Side-chain changes in a nanobody against a nuclear transport factor 2 family protein

The target was a nuclear transport factor 2 family protein from Novosphingobium, possibly a single domain of it, and the binder was a nanobody (VHH).

Target sequence: MIDDETELRQLLEKQRIWECLLRYTRGMDRLDRELTLSAYHDGAMEDHGAVIAPYDQFVDRVLEVHRRDDVATQHYMTNFWCEVDGDAAHAETYMFCYMVKPVAPDICAFGRTVDRLEKRDGRWGIVDRVSIKEGITHFEQVEAGGFFAMKPQSLAQAARDRSDASYRRPVIVARD

Starting nanobody: EVQLVESGGGLVQAGGSLRLSCVASGITIGGNYMAWYRQPPGNERDWVATILGGHTFYADSVKGRFTVSRDNAKNTLYLQMNSLEPEDTATYYCWDLMNYIWGQGTLVTVSS

Backbone model:
């Protein structure tokens, strides 16, 4: 039986790993190269099937595709399953990537990532990532009418750069 | 080795037709998202047409003139280009979204 202190340390490390993986998805969706790369350790490798490359070369390729071809992206991670053994860990997550296209249809690709992580100098990072592709489909968007209207002072307009409201500290909703 | 190789480009008069081919090796294109992009001289790559499963989609500028198709037995993507205009002059690339692979491109020049 694992005592409470050991179990709490395991929970803490799993949360840190989850937040590490979230830096990748947020970075991709905000076109934030530095944030995206911060999910990896130097020397990490990405196996994306037809492309097997150093993490930074892979990330640069994918960010450029998203910048050029997509109006927006939403990478969702679900079904996090993680095993921690000291300074080593393995994680599996399901990945759902919704890509808004400038001309219909929108595209959704889905699959899983299988990650080997290491904790180095107190920081978790991906060392090896295998991206398993399981499907792709398309969607037609309904034309967005008044629900997407914005007051002039609104911060709700999405941006894929540091002007996005998610970078504001503190984020402040205008009073009046 | 995984490759996409385009061919069929060349010089053609306005109003003419060309058929581009993109042969895949090392991967099966199947029902994957495959697309044609083009890069006009001095400009960025622009989306032209997409095929995903049995569905096809086109940029407004080529709709009705271009047809994307694939032959899974030959592992080949096609772009039939009709009623070509000088504005269609570009290097044409095939793209596999799932595998993040571009071909090397084939130049199409449409003279007025």
């Amino acid at each position: 039986m694992i005592d409470d202190e050991t179990e709490l340390r395991q929970l803490l490390e799993k949360q840190r790993i989850w937040e590490c993986l979230l830096r990748y998805t947020r970075g991709m969706d905000r076109l934030d190269r530095e944030l995206t790369l911060s999910a990896y350790h130097d020397g990490a490798m990405e196996d994306h099937g037809a492309v097997i490359a150093p993490y930074d070369q892979f990330v640069d390729r994918v960010l450029e595709v998203h910048r050029r071809d997509d109006v927006a992206t939403q990478h969702y991670m679900t079904n996090f399953w993680c095993e921690v053994d000291g300074d080593a860990a393995h994680a599996e997550t399901y990945m759902f990537c919704y890509m808004v296209k400038p001309v219909a249809p929108d595209i959704c690709a889905f699959g899983r990532t299988v990650d080997r992580l290491e904790k180095r100098d107190g920081r978790w990072g991906i060392v090896d990532r295998v991206s398993i592709k399981e499907g792709i489909t398309h969607f037609e968007q309904v034309e967005a009418g008044g629900f997407f209207a914005m007051k002039p002072q609104s911060l709700a307009q999405a941006a894929r750069d540091r002007s996005d409201a998610s970078y504001r500290r503190p984020v402040i909703v205008a009073r009046d | 080795e995984v490759q996409l190789v385009e061919s069929g480009g060349g010089l053609v008069q306005a109003g003419g037709s060309l058929r581009l081919s993109c042969v895949a090796s090392g991967i099966t294109i199947g029902g994957n998202y495959m697309a044609w992009y083009r890069q006009p001289p001095g400009n960025e790559r622009d989306w032209v047409a997409t095929i995903l499963g049995g569905h096809t989609f086109y940029a407004d500028s080529v709709k009705g003139r271009f047809t994307v198709s694939r032959d899974n037995a030959k592992n080949t993507l096609y772009l039939q280009m009709n009623s070509l205009e000088p504005e269609d002059t570009a290097t044409y690339y095939c793209w596999d979204l799932m595998n993040y692979i571009w071909g090397q491109g084939t130049l199409v020049t449409v003279s007025s």

All structures and binding effects here were predicted by computation, and none was measured. Residues are numbered sequentially along each chain, not by an antibody scheme.

The starting design sat with CDR3 across the target's helix, loop and strand residues. Binder Trp95 and Tyr100 met the helix bearing target Val65, while binder Leu97, Met98 and Tyr33 covered the strands around target Ile107, Lys133 and Ile136. CDR2 lay against target Pro105 and His138, and framework Arg45 stood near the like-charged target Arg68. Each mutant was built on, and compared with, the best design so far, called the baseline.

Mutant 1. The substitution p.Tyr100Phe removed a hydroxyl from a CDR3 residue that touched target His48, Phe58, Val62 and Val65 and made a backbone hydrogen bond to target Arg61. The calculation was indifferent, and the baseline stayed. Phenylalanine kept all these contacts except Phe58, suggesting that the hydroxyl contributed little.

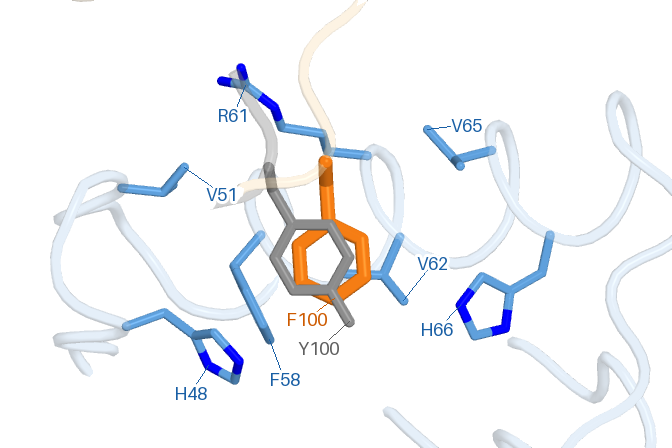
The site of p.Tyr100Phe, with the old side chain in gray, the new one in orange and target residues, including His48, Phe58 and Val65, in blue. Only one of the repeated predictions is pictured each time, with dashes for its possible hydrogen bonds; a bond that most other predictions lack is treated as absent in the text.

Mutant 2. In CDR2, p.Tyr58Ala shortened a residue with no steady target contact. The result was about level with the baseline and was not kept. Alanine made no steady contact either, although binder Leu97 now also reached target Ile136.

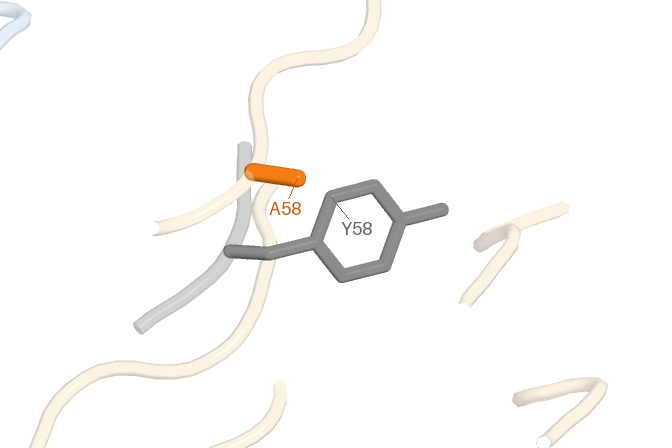
The site of p.Tyr58Ala, with no target residue near enough to be drawn.

Mutant 3. With p.Tyr100Leu, an aliphatic side chain replaced the ring lying among target His48, Phe58, Val62 and Val65. The calculation favored this mutant, which became the baseline. Leucine kept target His48, Phe58 and the backbone bond to Arg61 but gave up both valines, and binder Arg45 was no longer close to target Arg68. A smaller side chain may have let the nanobody settle with less crowding and repulsion.

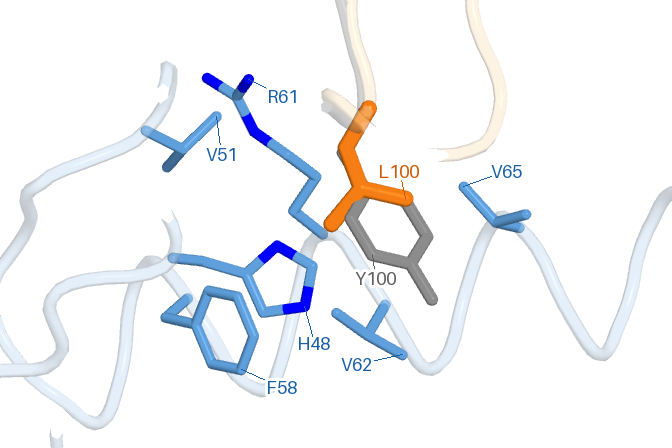
The site of p.Tyr100Leu beside target His48, Phe58, Arg61, Val62 and Val65.

Mutant 4. Next came p.Ile27Phe + p.Tyr33Arg + p.Phe57His + p.Trp95Pro. In CDR1, Ile27 had grazed target Ala50, and Tyr33 had covered target Ile107 and Ile136. Binder Phe57 had met target Pro105 and His138, and binder Trp95 target Val65. The set was strongly disfavored, and no reliable pose emerged. Replacing three aromatic contact residues probably removed too much nonpolar surface, though no single substitution could be blamed.

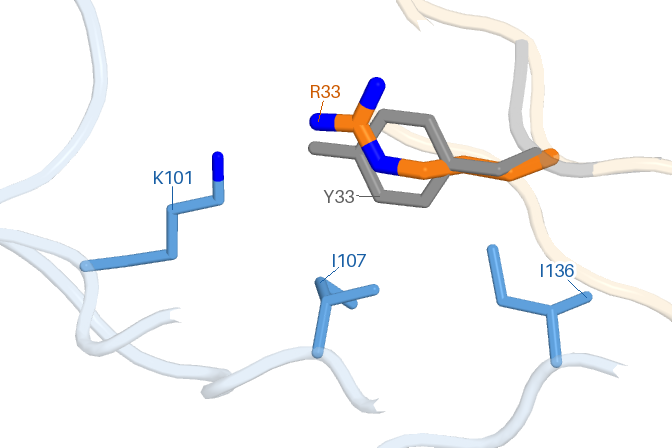
The site of p.Tyr33Arg near target Lys101, Ile107 and Ile136, with the mutant laid onto the earlier design's pose.

Mutant 5. The combination p.Tyr33Asn + p.Leu52Ile + p.Phe57Pro + p.Leu100Tyr altered all three CDRs. The old residues had touched, respectively, target Ile107 and Ile136; Ile136 through His138; Pro105 and His138; and His48, Phe58 and Arg61. The calculation disfavored it heavily and could not place the binder with confidence. Losing the rings at binder positions 33 and 57 was one plausible cause.

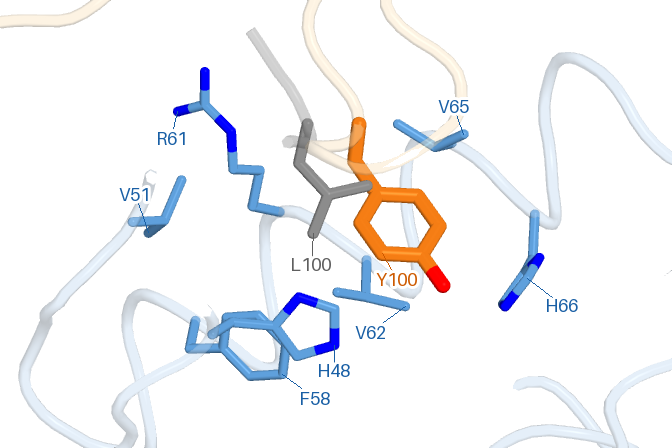
The site of p.Leu100Tyr among target His48, Phe58, Arg61 and Val65.

Mutant 6. This mutant carried p.Met34Leu + p.Leu52Pro + p.Met98Leu + p.Asn99Glu. Binder Met34 had no steady contact, and Leu52 lay along target Ile136 through His138. In CDR3, Met98 touched target Lys133 and Ile136, Asn99 touched target Ala50, and both hydrogen-bonded to that lysine. The calculation favored the set, and all four were carried forward. Glu99 formed a salt bridge with target Lys133 and a hydrogen bond to the target Ala50 backbone. Leu98 kept the side-chain contacts, while its backbone bond switched to target His48. Pro52 only brushed target His138, and Leu34 stayed off the interface. Charge pairing probably helped, but its share was not isolated.

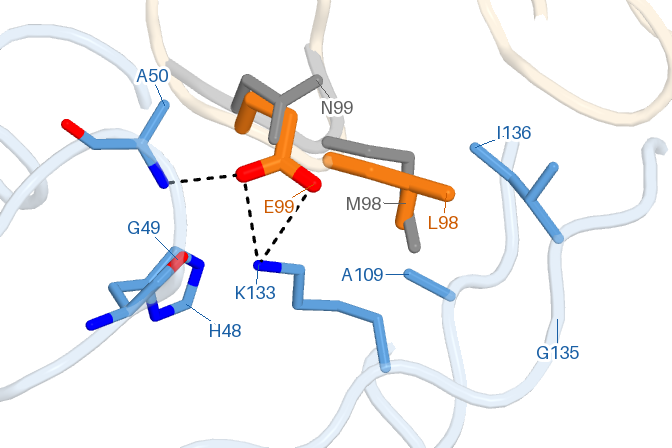
The sites of p.Met98Leu + p.Asn99Glu near target His48, Ala50, Lys133 and Ile136.

Mutant 7. The substitution p.Tyr58Ser put a small polar residue where the binder's tyrosine now skimmed target Val103. It was favored and became the baseline. Serine touched that valine just as lightly, so the contacts did not explain the gain, particularly since alanine had been neutral on an earlier baseline.

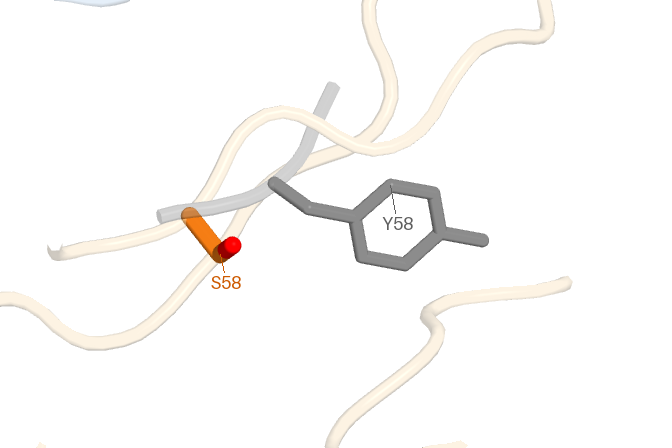
The site of p.Tyr58Ser, with no target residue within drawing range.

Mutant 8. In p.Pro52Leu + p.Leu97Phe + p.Glu99Asp + p.Leu100Tyr, the outgoing Pro52 had by now settled against target Pro105 and His138, and Leu97 against target Met99, Ile107 and Ile136. Binder Glu99 had engaged target Ala50 and Lys133, and binder Leu100 target His48, Phe58 and Arg61. The calculation came down strongly against this mutant. Phe97 left both isoleucines and reached target Val65, Val71 and Lys101, while Asp99 kept the salt bridge but lost the bond to target Ala50. Tyr100 hydrogen-bonded to target His66, yet binder Tyr37 lost its bond to target Asp69, and binder Arg45 again approached target Arg68. The bulkier CDR3 may have shifted the whole fit.

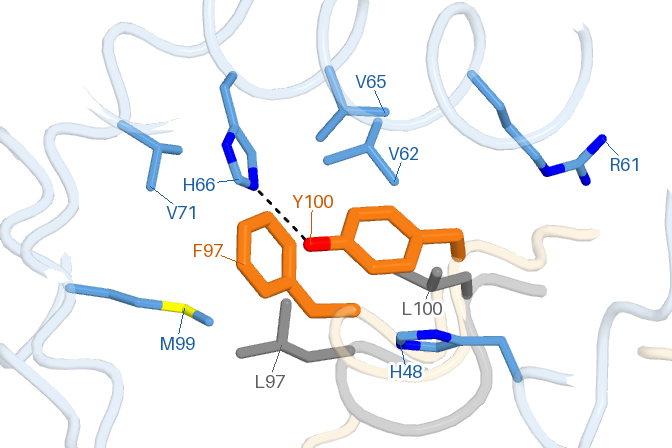
The sites of p.Leu97Phe + p.Leu100Tyr with target His48, Val65, His66, Val71 and Met99.

Mutant 9. On its own, p.Glu99Thr replaced the binder's link to target Lys133 and the Ala50 backbone. It was sharply disfavored, leaving no dependable pose. Threonine probably could not reach both partners. Since neutral asparagine had supported a pose earlier, branching may have mattered as well as charge.

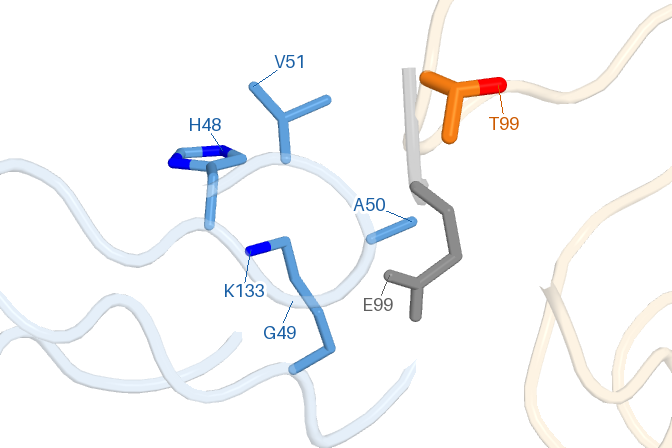
The site of p.Glu99Thr near target Ala50 and Lys133.

Mutant 10. At the base of CDR3, p.Trp95Gly removed the indole resting against target Val65. The calculation strongly disfavored it and gave no trustworthy placement. Glycine likely left a gap and loosened the loop.

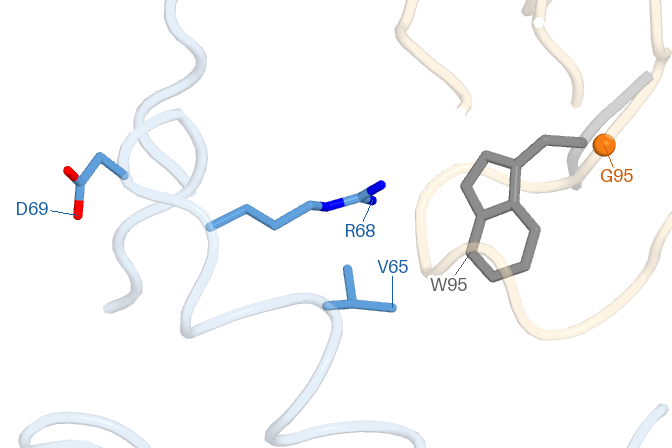
The site of p.Trp95Gly facing target Val65, Arg68 and Asp69.

Mutant 11. The substitutions were p.Pro52Ile + p.Gly53Leu + p.Leu97Asn + p.Leu98Asp. The two CDR2 residues had bordered target His138, Gly53 only faintly, and the leucines had covered target Met99, Ile107, Lys133 and Ile136. This mutant was heavily disfavored, and its pose was unresolved. Polar groups probably suited that largely hydrophobic patch poorly, although the CDR2 changes may have contributed.

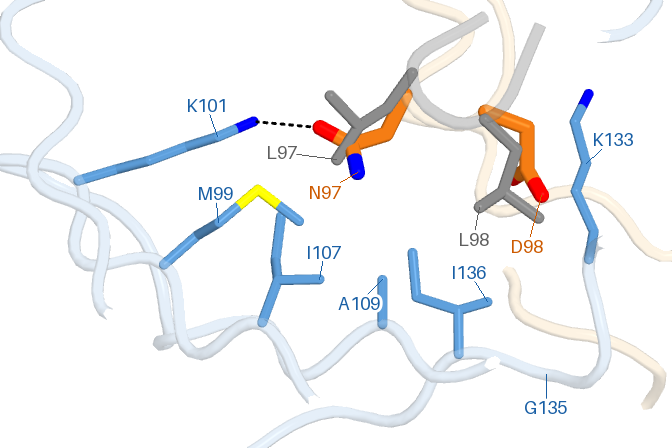
The sites of p.Leu97Asn + p.Leu98Asp beside target Met99, Ile107, Lys133 and Ile136.

Mutant 12. With p.Gly53Pro, a rigid residue replaced the CDR2 glycine that grazed target His138. The calculation disfavored it by a wide margin. Pro53 made no steady contact, binder Pro52 lost target Pro105, and binder His55 and Phe57 moved against target His138. The turn may have needed backbone angles that proline cannot adopt.

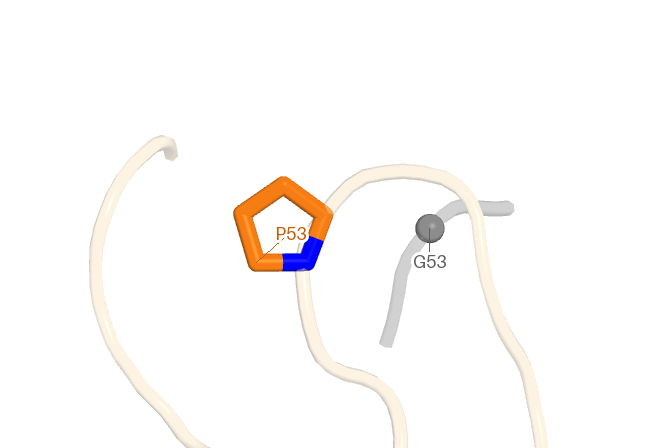
The site of p.Gly53Pro, with the old binder laid onto the new pose and no target residue close enough to be drawn.

Mutant 13. The set p.Pro52Trp + p.Gly53Thr + p.Leu97Ile + p.Glu99Gln changed the CDR2 pair near target His138, the leucine over target Met99, Ile107 and Ile136, and the glutamate paired with target Lys133. It was strongly disfavored, with no convincing pose. A crowded CDR2 or the missing charge could each have been responsible.

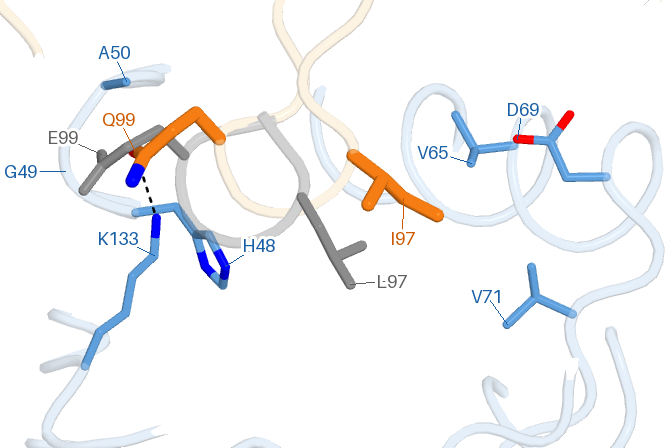
The sites of p.Leu97Ile + p.Glu99Gln, with target residues including Ala50, Val65 and Lys133.

Mutant 14. Alone this time, p.Leu100Tyr restored the original ring where leucine touched target His48 and Phe58 and bonded to Arg61. The calculation strongly disfavored the reversion. Tyrosine regained target Val62 and Val65 but lost Phe58, and binder Leu98 lost its backbone bond to target His48. The ring probably displaced the neighboring backbone, so the added contacts brought no advantage.

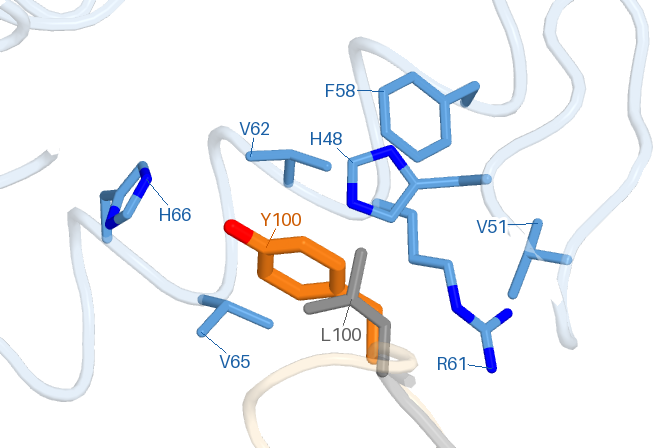
The site of p.Leu100Tyr with target His48, Phe58, Arg61, Val62 and Val65.

Mutant 15. In CDR1, p.Tyr33Phe took the hydroxyl off the ring covering target Ile107 and Ile136. This was disfavored by the calculation. Phenylalanine kept both partners, so the contacts offered no explanation.

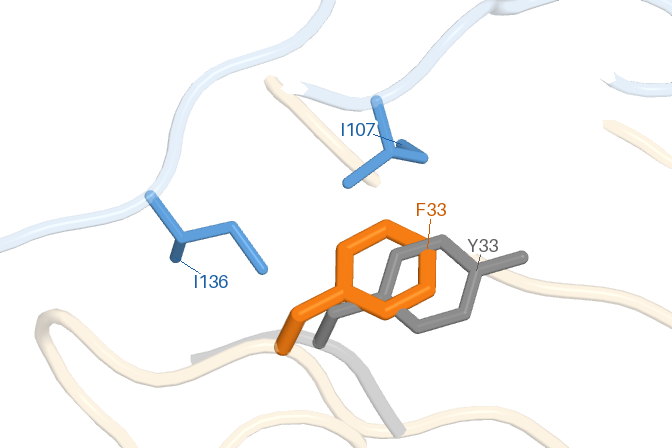
The site of p.Tyr33Phe against target Ile107 and Ile136.

The best design was mutant 7, carrying p.Met34Leu + p.Leu52Pro + p.Tyr58Ser + p.Met98Leu + p.Asn99Glu + p.Tyr100Leu. The calculation favored it greatly over the start, and its predicted interface was confident.

Final nanobody: EVQLVESGGGLVQAGGSLRLSCVASGITIGGNYLAWYRQPPGNERDWVATIPGGHTFSADSVKGRFTVSRDNAKNTLYLQMNSLEPEDTATYYCWDLLELIWGQGTLVTVSS

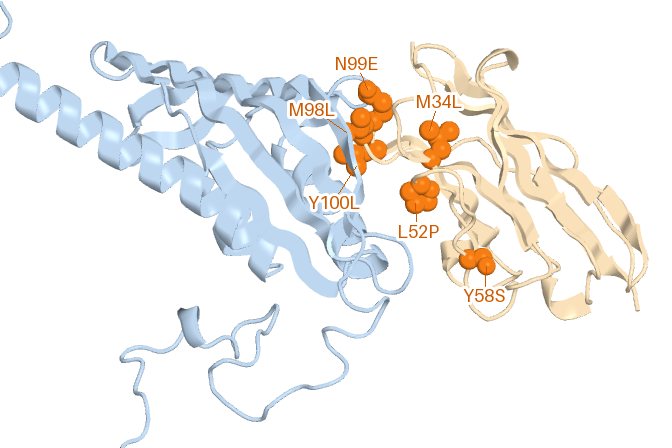
The final complex, with the target in pale blue, the binder in pale orange and side chains differing from the start as orange spheres.

Against this target, the predictions favored a CDR3 with tryptophan at 95 against target Val65, glutamate at 99 linking target Lys133 and Ala50, and leucine rather than an aromatic ring at 100, beside target His48 and Phe58. The favored design also covered the hydrophobic strands with Leu97, Leu98 and Tyr33, and met target Pro105 with Pro52 and Phe57, though of these only Tyr33 was changed alone. Away from the main contacts, the predictions preferred serine to tyrosine at binder position 58. They argued against glycine at 95, threonine at 99, proline at 53 and phenylalanine at 33, and, less certainly, against polar residues at 97 and 98.